Engineer: The target is an acyl carrier protein from Bacteroidales: MNIQEQIKQIVAECLELDVNTLDCDQDFFDMDGYDSMRSVMILSKIEDTFDVIVPEEDIFDITNINQWVAEIEKIKG

The starting binder is this nanobody: QVQLVESGGGLVQAGGSLRLSCAASGITSRIIITGWYRQAPGKERELVAGINLAIGFIYYADSVKGRFTISRDNAKNTVYLQMNSLKPEDTAVYYCAARLRGSGTEYYWGQGTQVTVSS

The two are predicted to dock like this:
């Protein structure tokens, strides 16, 4: 499973959404079920899944799934 | 689309305080990231403090943690930076910035306000 598919699955699970309906360019603010608690769950699960620590400065700029993908690719690249 | 106007800068002695304001106008309901950057002479612009509404995240640079506080007044469309225990190394032009929903990574910037901290 590629990085985007893994992050989509994490977001879908944390927000209780259908993974097949996710728009990877949609801002999280516009997604159903999204709130600050869910954002912490998503961050925690991403760090655990990819075995990384994401710098807080980089987290600041992330507003959608594809931006998470780009961040993980940067850290692993 | 949005206009950002900073105020509150000035000259202050080390150990003192300033409060910066950033008033936003235009399509402010679409703002999803807002914050403060600074640029000292000869240095690159750096993020100081910010609010990412999309993920509910507040960021502070390590150099300002415990001294600076960012806050937002939604009714006034204004973002504040309370700067306490100021140091000469905080001297910089401070810029307000905002990113709108759906704009990718493009930011809107204010004109900047000078903060000078004398020892």
């Amino acid at each position: 499973m590629n990085i985007q598919e893994q992050i989509k699955q994490i977001v879908a699970e944390c927000l209780e959404l259908d993974v097949n309906t996710l728009d990877c360019d949609q801002d999280f603010f516009d997604m159903d079920g999204y709130d600050s608690m869910r954002s912490v769950m998503i961050l925690s699960k991403i760090e655990d899944t990819f075995d990384v620590i994401v710098p807080e400065e980089d987290i600041f700029d992330i507003t959608n799934i594809n931006q998470w993908v780009a961040e993980i690719e940067k850290i692993k690249g | 689309q949005v206009q950002l106007v900073e105020s509150g800068g000035g000259l202050v002695q080390a150990g003192g305080s300033l409060r910066l304001s950033c008033a936003a106008s235009g399509i402010t309901s679409r703002i999803i990231i807002t914050g403060w950057y600074r640029q000292a002479p000869g240095k690159e612009r750096e993020l100081v403090a910010g609010i990412n509404l999309a993920i509910g995240f507040i960021y502070y640079a390590d150099s300002v943690k415990g001294r600076f506080t960012i806050s937002r007044d939604n009714a006034k469309n204004t973002v504040y930076l309370q700067m306490n225990s100021l140091k000469p190394e905080d001297t910089a032009v401070y810029y307000c910035a905002a990113r709108l929903r759906g704009s990718g990574t493009e930011y809107y910037w204010g004109q900047g306000t000078q903060v000078t901290v004398s020892s």

How does it sit?

Analyst: Every structure and outcome here is computed, and none comes from a binding measurement. Numbering is sequential along each chain, not an antibody scheme.

The binder's Ile33, Leu47, Asn52, Phe57 and Tyr59 gather around target Phe60, and Asn52 hydrogen-bonds to the target backbone at Phe60 and Ile62. Binder Ile32 rests against target Asp27 and Phe29. The CDR3 loop makes polar contacts with target Asp27, Asp30, Asp61, Thr63 and Gln67.

Engineer: Call the best design so far the parent, and compare each trial with it. What does swapping binder tyrosine 59 to glutamate do?

Analyst: Predicted affinity decreases. This CDR2 tyrosine lies against target Glu56, Glu57 and Phe60. The variant has no reliable placement, plausibly because it trades ring packing for a negative charge beside two acids.

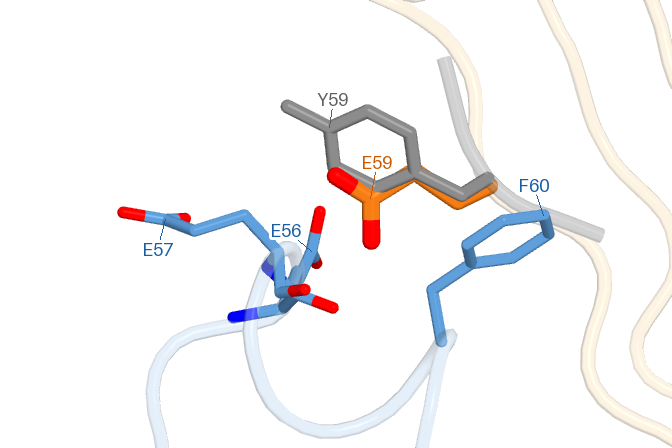
Tyrosine 59 to glutamate, with the old side chain gray, the new one orange, and target Glu56, Glu57 and Phe60 blue. Only one of the repeated predictions is pictured each time, with dashes for its possible hydrogen bonds; the text goes by what most predictions agree on, which may be fewer bonds.

Engineer: And tyrosine 59 to lysine, with glycine 102 to asparagine?

Analyst: The modelled interface deteriorates, and the pose is uncertain. Lysine complements the acids but lacks the ring, while asparagine may disturb the backbone hydrogen bond from Gly102, in CDR3, to target Asp27. Either could be responsible.

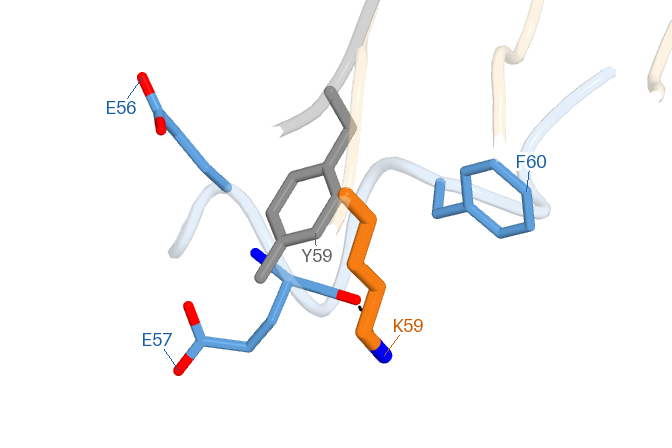
Tyrosine 59 to lysine, beside target Glu56, Glu57 and Phe60.

Engineer: What about phenylalanine 57 to leucine, in CDR2?

Analyst: Predicted affinity increases greatly, and this becomes the parent. Leucine meets the same target residues, Glu56, Ile59 and Phe60, but neighbouring contacts shift. Binder Leu53 gains packing against target Phe29 and a backbone hydrogen bond to Tyr34. Binder Ala54, Ile55 and Arg99 lose hydrogen bonds to target Tyr34, Ser39 and Gln67, respectively. The smaller hydrophobic side chain may let the loop settle more snugly.

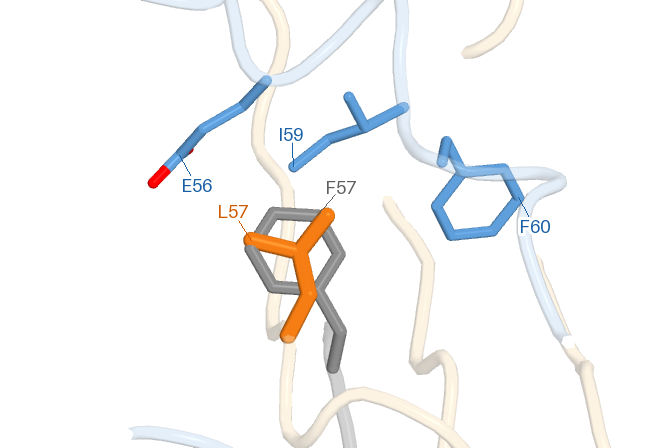
Phenylalanine 57 to leucine, with target Glu56, Ile59 and Phe60.

Engineer: In CDR1, isoleucine 32 to arginine with threonine 34 to leucine?

Analyst: That is expected to be a much weaker binder. In the parent, Ile32 contacts target Phe29 and Thr63, while binder Thr34 only grazes target Phe60. No dependable pose emerges. Charge against an aromatic patch could hurt, as could extra bulk at position 34.

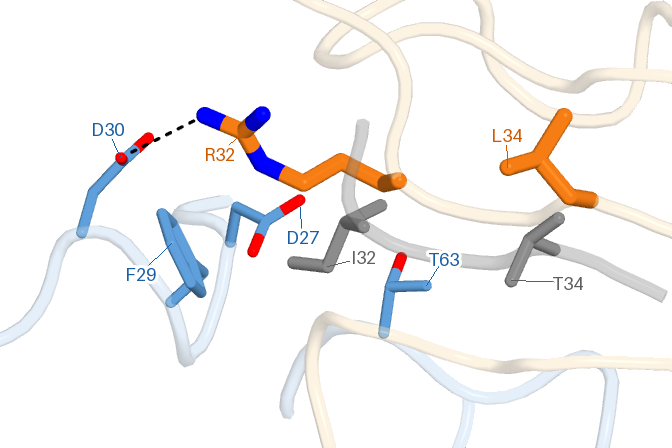
Isoleucine 32 to arginine and threonine 34 to leucine, with target Asp27, Phe29, Asp30 and Thr63.

Engineer: How does isoleucine 51 to leucine fare with tyrosine 59 to arginine?

Analyst: Predicted affinity decreases sharply, with no trustworthy pose. Binder Ile51 hardly reaches target Phe60, though changing it could reshape CDR2. The swaps aren't separated, but Tyr59 has now given way to either charge without benefit, suggesting that its ring matters.

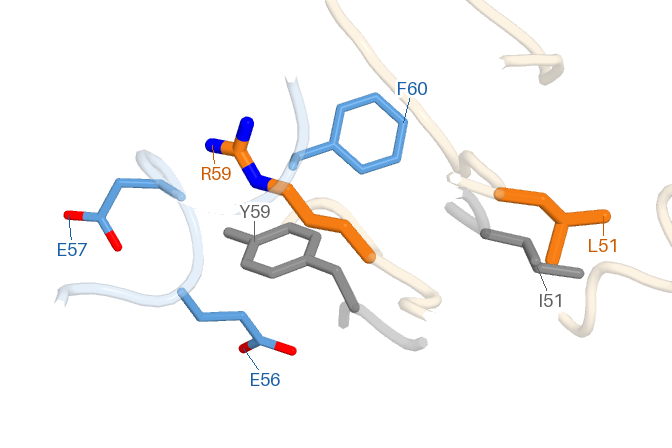
Tyrosine 59 to arginine and isoleucine 51 to leucine, with target Glu56, Glu57 and Phe60.

Engineer: What happens with leucine 53 to phenylalanine?

Analyst: The modelled interface deteriorates badly. Leucine packs against target Phe29 and bonds through its backbone to Tyr34, whereas phenylalanine merely brushes Phe29. Binder Ala54 and Ile55 recover their backbone hydrogen bonds, so the larger ring may push CDR2 back toward its starting arrangement.

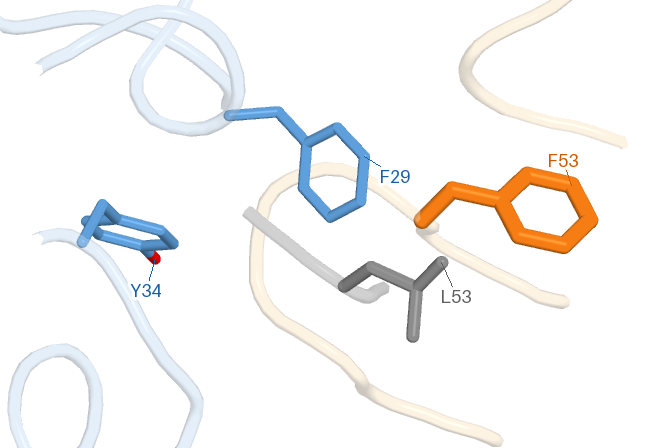
Leucine 53 to phenylalanine, near target Phe29 and Tyr34.

Engineer: And leucine 57 to arginine?

Analyst: A far weaker binder is expected, and it cannot be placed with confidence. Arginine might pair with target Glu56, but leucine also covers target Ile59 and Phe60, a greasy surface that probably suits a compact, uncharged side chain.

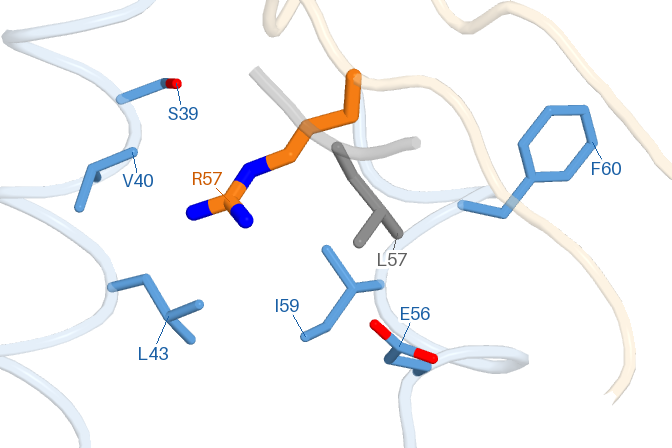
Leucine 57 to arginine, among target Ser39, Val40, Leu43, Glu56, Ile59 and Phe60.

Engineer: What does isoleucine 55 to valine do?

Analyst: Predicted affinity decreases. In the parent, this CDR2 isoleucine reaches target Phe28, Ile59 and Ile62. Valine, one carbon smaller, keeps only Phe28, and binder Tyr59 loses target Phe60. Hydrogen bonds to target Tyr34, Ser39 and Gln67 return, but apparently cannot repay the lost packing.

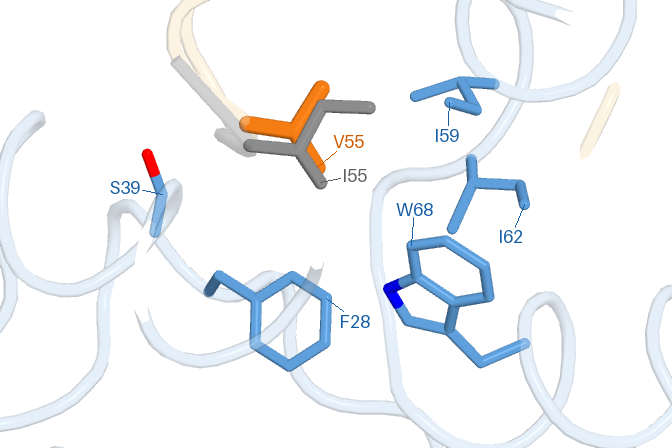
Isoleucine 55 to valine, with target Phe28, Ser39, Ile59, Ile62 and Trp68.

Engineer: In CDR3, arginine 101 to lysine?

Analyst: This is expected to be a weaker binder. Lysine keeps the salt bridge to target Asp30 but leans on Asp27 instead of Phe29. Binder Leu53 also loses its hold on target Phe29 and Tyr34, which may be the real cost.

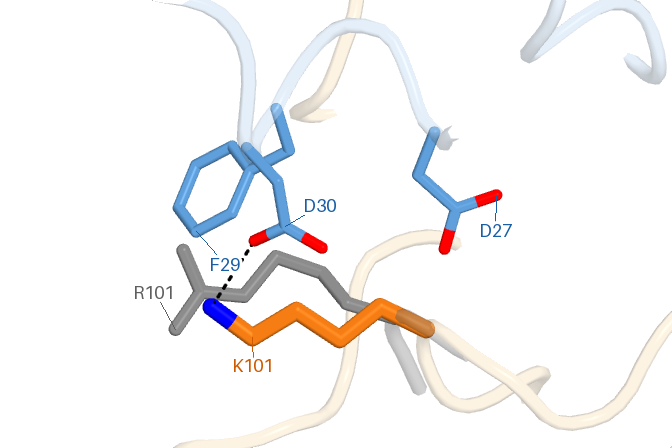
Arginine 101 to lysine, beside target Asp27, Phe29 and Asp30.

Engineer: And arginine 101 to serine?

Analyst: The modelled interface improves, so Ser101 joins Leu57 in the parent. Serine hydrogen-bonds to target Asp30, giving up the salt bridge and the contact with Phe29. Those changes don't explain the gain, though a short side chain may fit more easily than arginine or lysine.

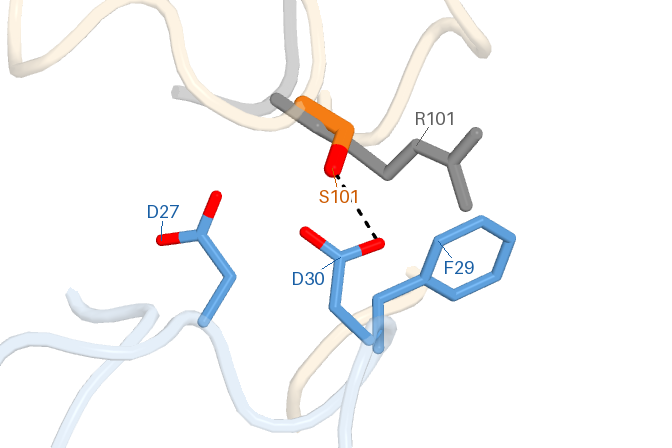
Arginine 101 to serine, beside target Asp27, Phe29 and Asp30.

Engineer: What about leucine 53 to threonine with isoleucine 55 to valine?

Analyst: Predicted affinity decreases steeply. Threonine only skims target Phe29 and Tyr34, and valine keeps target Phe28 and Ile59 but loses Ile62. Binder Ile32 and Tyr59 also come away from target Phe29 and Phe60, respectively. Added hydrogen bonds to target Asp27 and Ser39 again seem a poor exchange for hydrophobic contact.

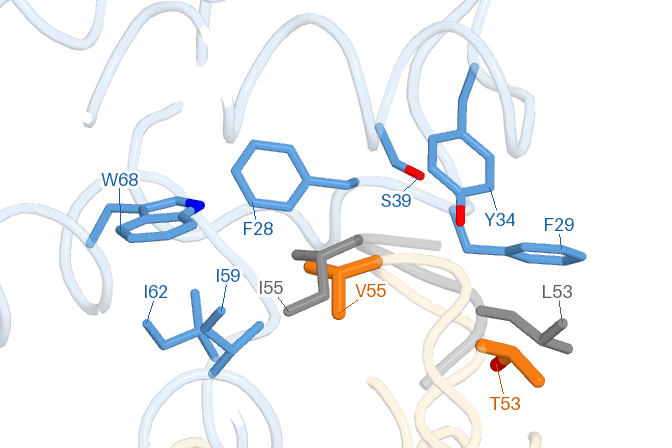
Isoleucine 55 to valine and leucine 53 to threonine, with target residues including Phe28, Phe29, Tyr34 and Ile62.

Engineer: How about alanine 54 to methionine?

Analyst: The modelled interface deteriorates severely, leaving no convincing pose. This CDR2 alanine's methyl group sits against target Phe28 and Thr63, where methionine probably has too little room.

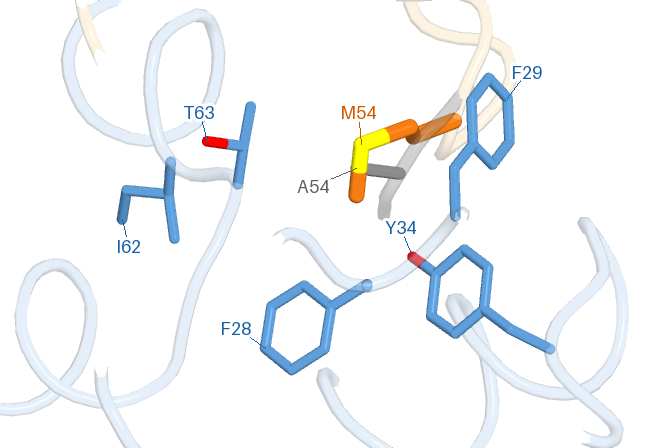
Alanine 54 to methionine, among target Phe28, Phe29, Tyr34, Ile62 and Thr63.

Engineer: And leucine 53 to isoleucine?

Analyst: Predicted affinity is essentially unchanged, and the parent keeps leucine. Isoleucine preserves both the packing against target Phe29 and the backbone bond to Tyr34, suggesting that a medium-sized aliphatic side chain is what counts.

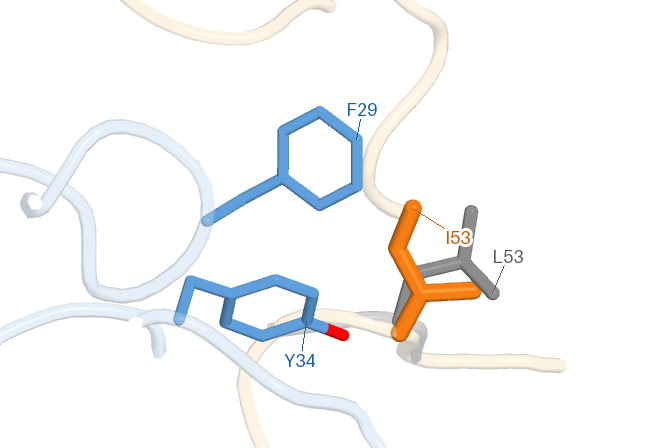
Leucine 53 to isoleucine, near target Phe29 and Tyr34.

Engineer: In CDR3, glycine 102 to isoleucine with tyrosine 107 to serine?

Analyst: That variant is expected to be a much weaker binder. Ile102 retains the backbone bond to target Asp27, but Ser107 lacks tyrosine's hydrogen bond to target Asp61, and binder Arg99 loses its bond to target Thr63. Serine's short reach is a plausible cause, although neither swap is tested alone.

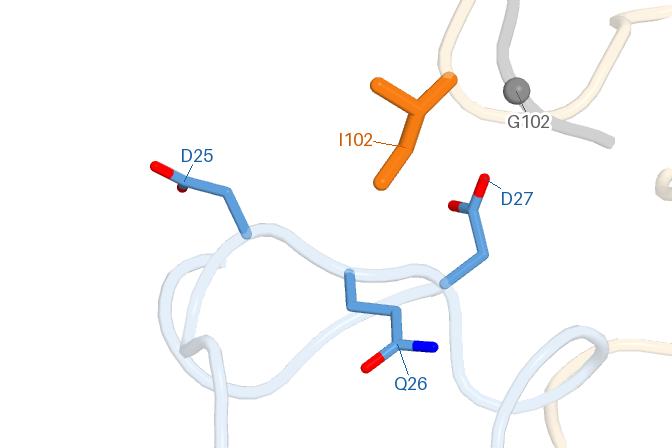
Glycine 102 to isoleucine, beside target Asp25, Gln26 and Asp27.

Engineer: What comes of arginine 30 to aspartate with arginine 99 to lysine?

Analyst: Predicted affinity increases, and both swaps enter the parent. In CDR1, binder residue 30 still touches target Phe29 but loses its salt bridge to the target's own Asp30. In CDR3, Lys99 keeps the hydrogen bond to target Thr63 and exchanges one to the backbone of Asp61 for a salt bridge with Asp27. That new pairing may help, but the credit belongs to the swaps together.

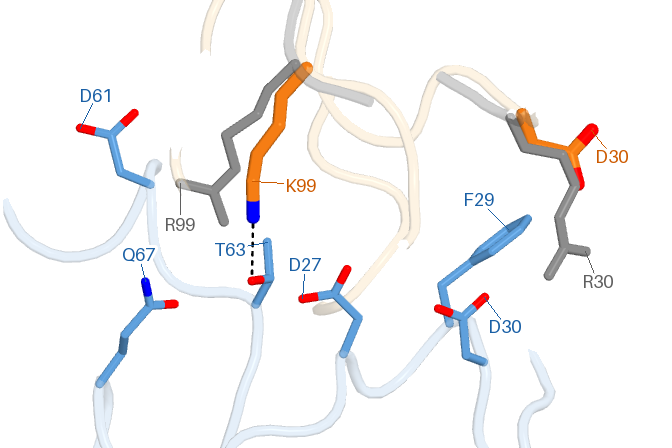
Arginine 99 to lysine and arginine 30 to aspartate, with target Asp27, Phe29, Asp30, Asp61, Thr63 and Gln67.

Engineer: And glycine 50 to aspartate, in CDR2?

Analyst: The modelled interface deteriorates greatly, and no pose is reliable. The glycine makes only glancing contact with target Phe60. Aspartate would probably add both crowding and a buried charge beside that ring.

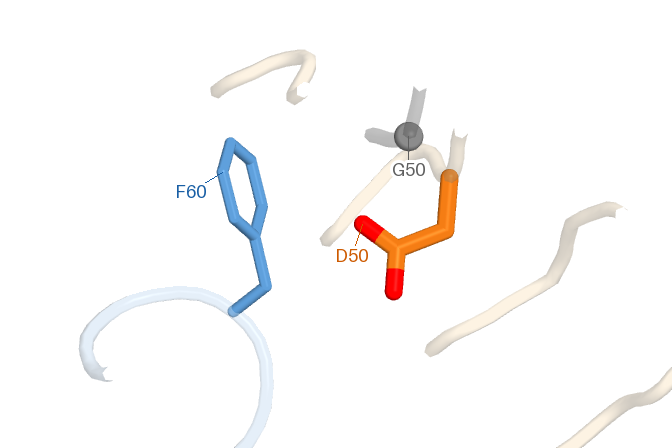
Glycine 50 to aspartate, near target Phe60.

Engineer: What does isoleucine 55 to aspartate do?

Analyst: Predicted affinity decreases heavily. Aspartate leaves the hydrophobic patch of target Phe28, Ile59 and Ile62 for Tyr34 and Ser39, hydrogen-bonding to the serine. Binder Leu53 loses its contacts, and Asn52 its bond to target Ile62, despite gains at binder Ala54 and Lys99. As with valine, underfilling that patch appears costly.

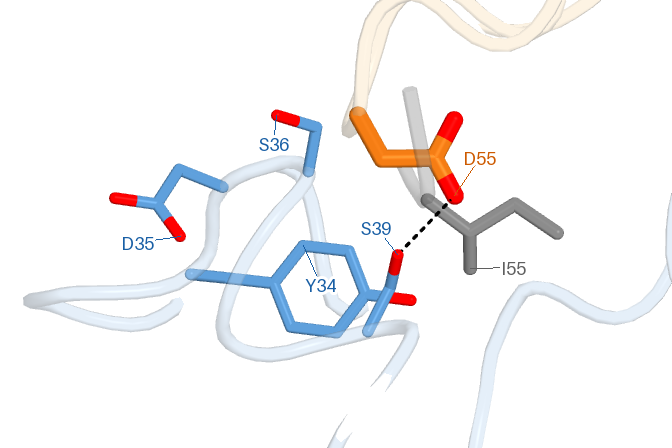
Isoleucine 55 to aspartate, with the old binder laid onto the new pose, near target Tyr34, Asp35, Ser36 and Ser39.

Engineer: How about isoleucine 58 to valine?

Analyst: The modelled interface holds about steady, and the parent stays. Either side chain at this CDR2 position scarcely meets target Glu56, so there is probably little contact to lose.

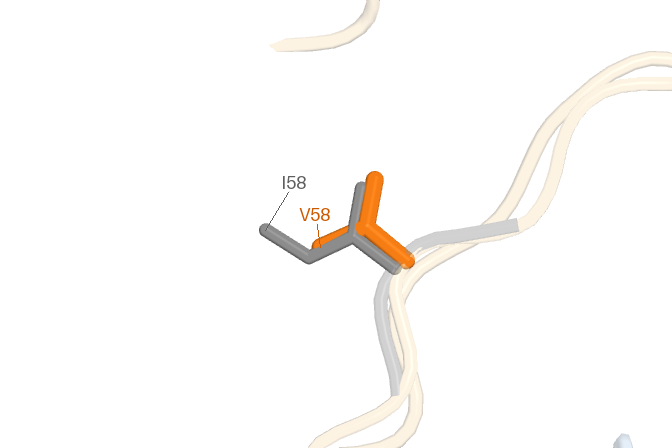
Isoleucine 58 to valine, with no target residue close enough to be drawn.

Engineer: Which design comes out best overall?

Analyst: The one combining phenylalanine 57 to leucine, arginine 101 to serine, arginine 30 to aspartate and arginine 99 to lysine. It has a confidently modelled interface and is expected to be a much stronger binder than the start.

Its sequence is: QVQLVESGGGLVQAGGSLRLSCAASGITSDIIITGWYRQAPGKERELVAGINLAIGLIYYADSVKGRFTISRDNAKNTVYLQMNSLKPEDTAVYYCAAKLSGSGTEYYWGQGTQVTVSS

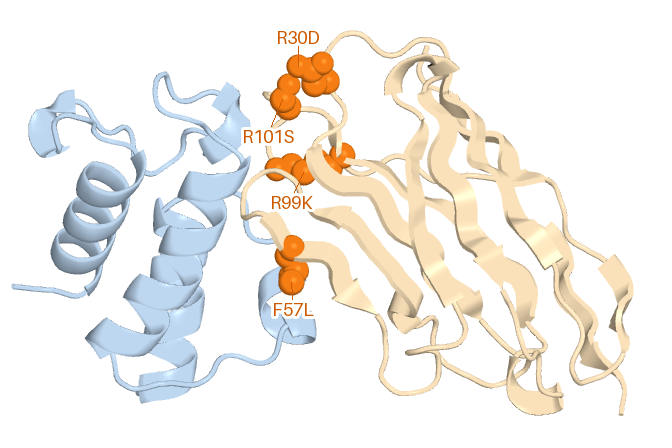
The whole final complex, with the target pale blue, the binder pale orange and side chains that differ from the start as orange spheres.

Engineer: So what does this target want from a binder?

Analyst: The predictions favor closely fitted hydrophobic packing from CDR2. That means leucine or isoleucine at 53 against target Phe29, a small alanine at 54, and isoleucine at 55 against target Phe28, Ile59 and Ile62. Around target Phe60, they favor binder Leu57, Tyr59 and an unobtrusive Gly50. Binder Ile33, Leu47 and Asn52 also contact that ring, though no trial varies them.

Beside this core, the favored design keeps Ile32 against target Phe29 and a short, polar serine at 101. Binder Lys99 and the Gly102 backbone engage target Asp27, while binder Tyr107 reaches target Asp61, although the evidence for 32, 99, 102 and 107 comes from paired swaps.

The predictions argue against charge at binder positions 50, 55, 57 and 59, extra bulk at 53 or 54, and giving up hydrophobic packing to gain hydrogen bonds.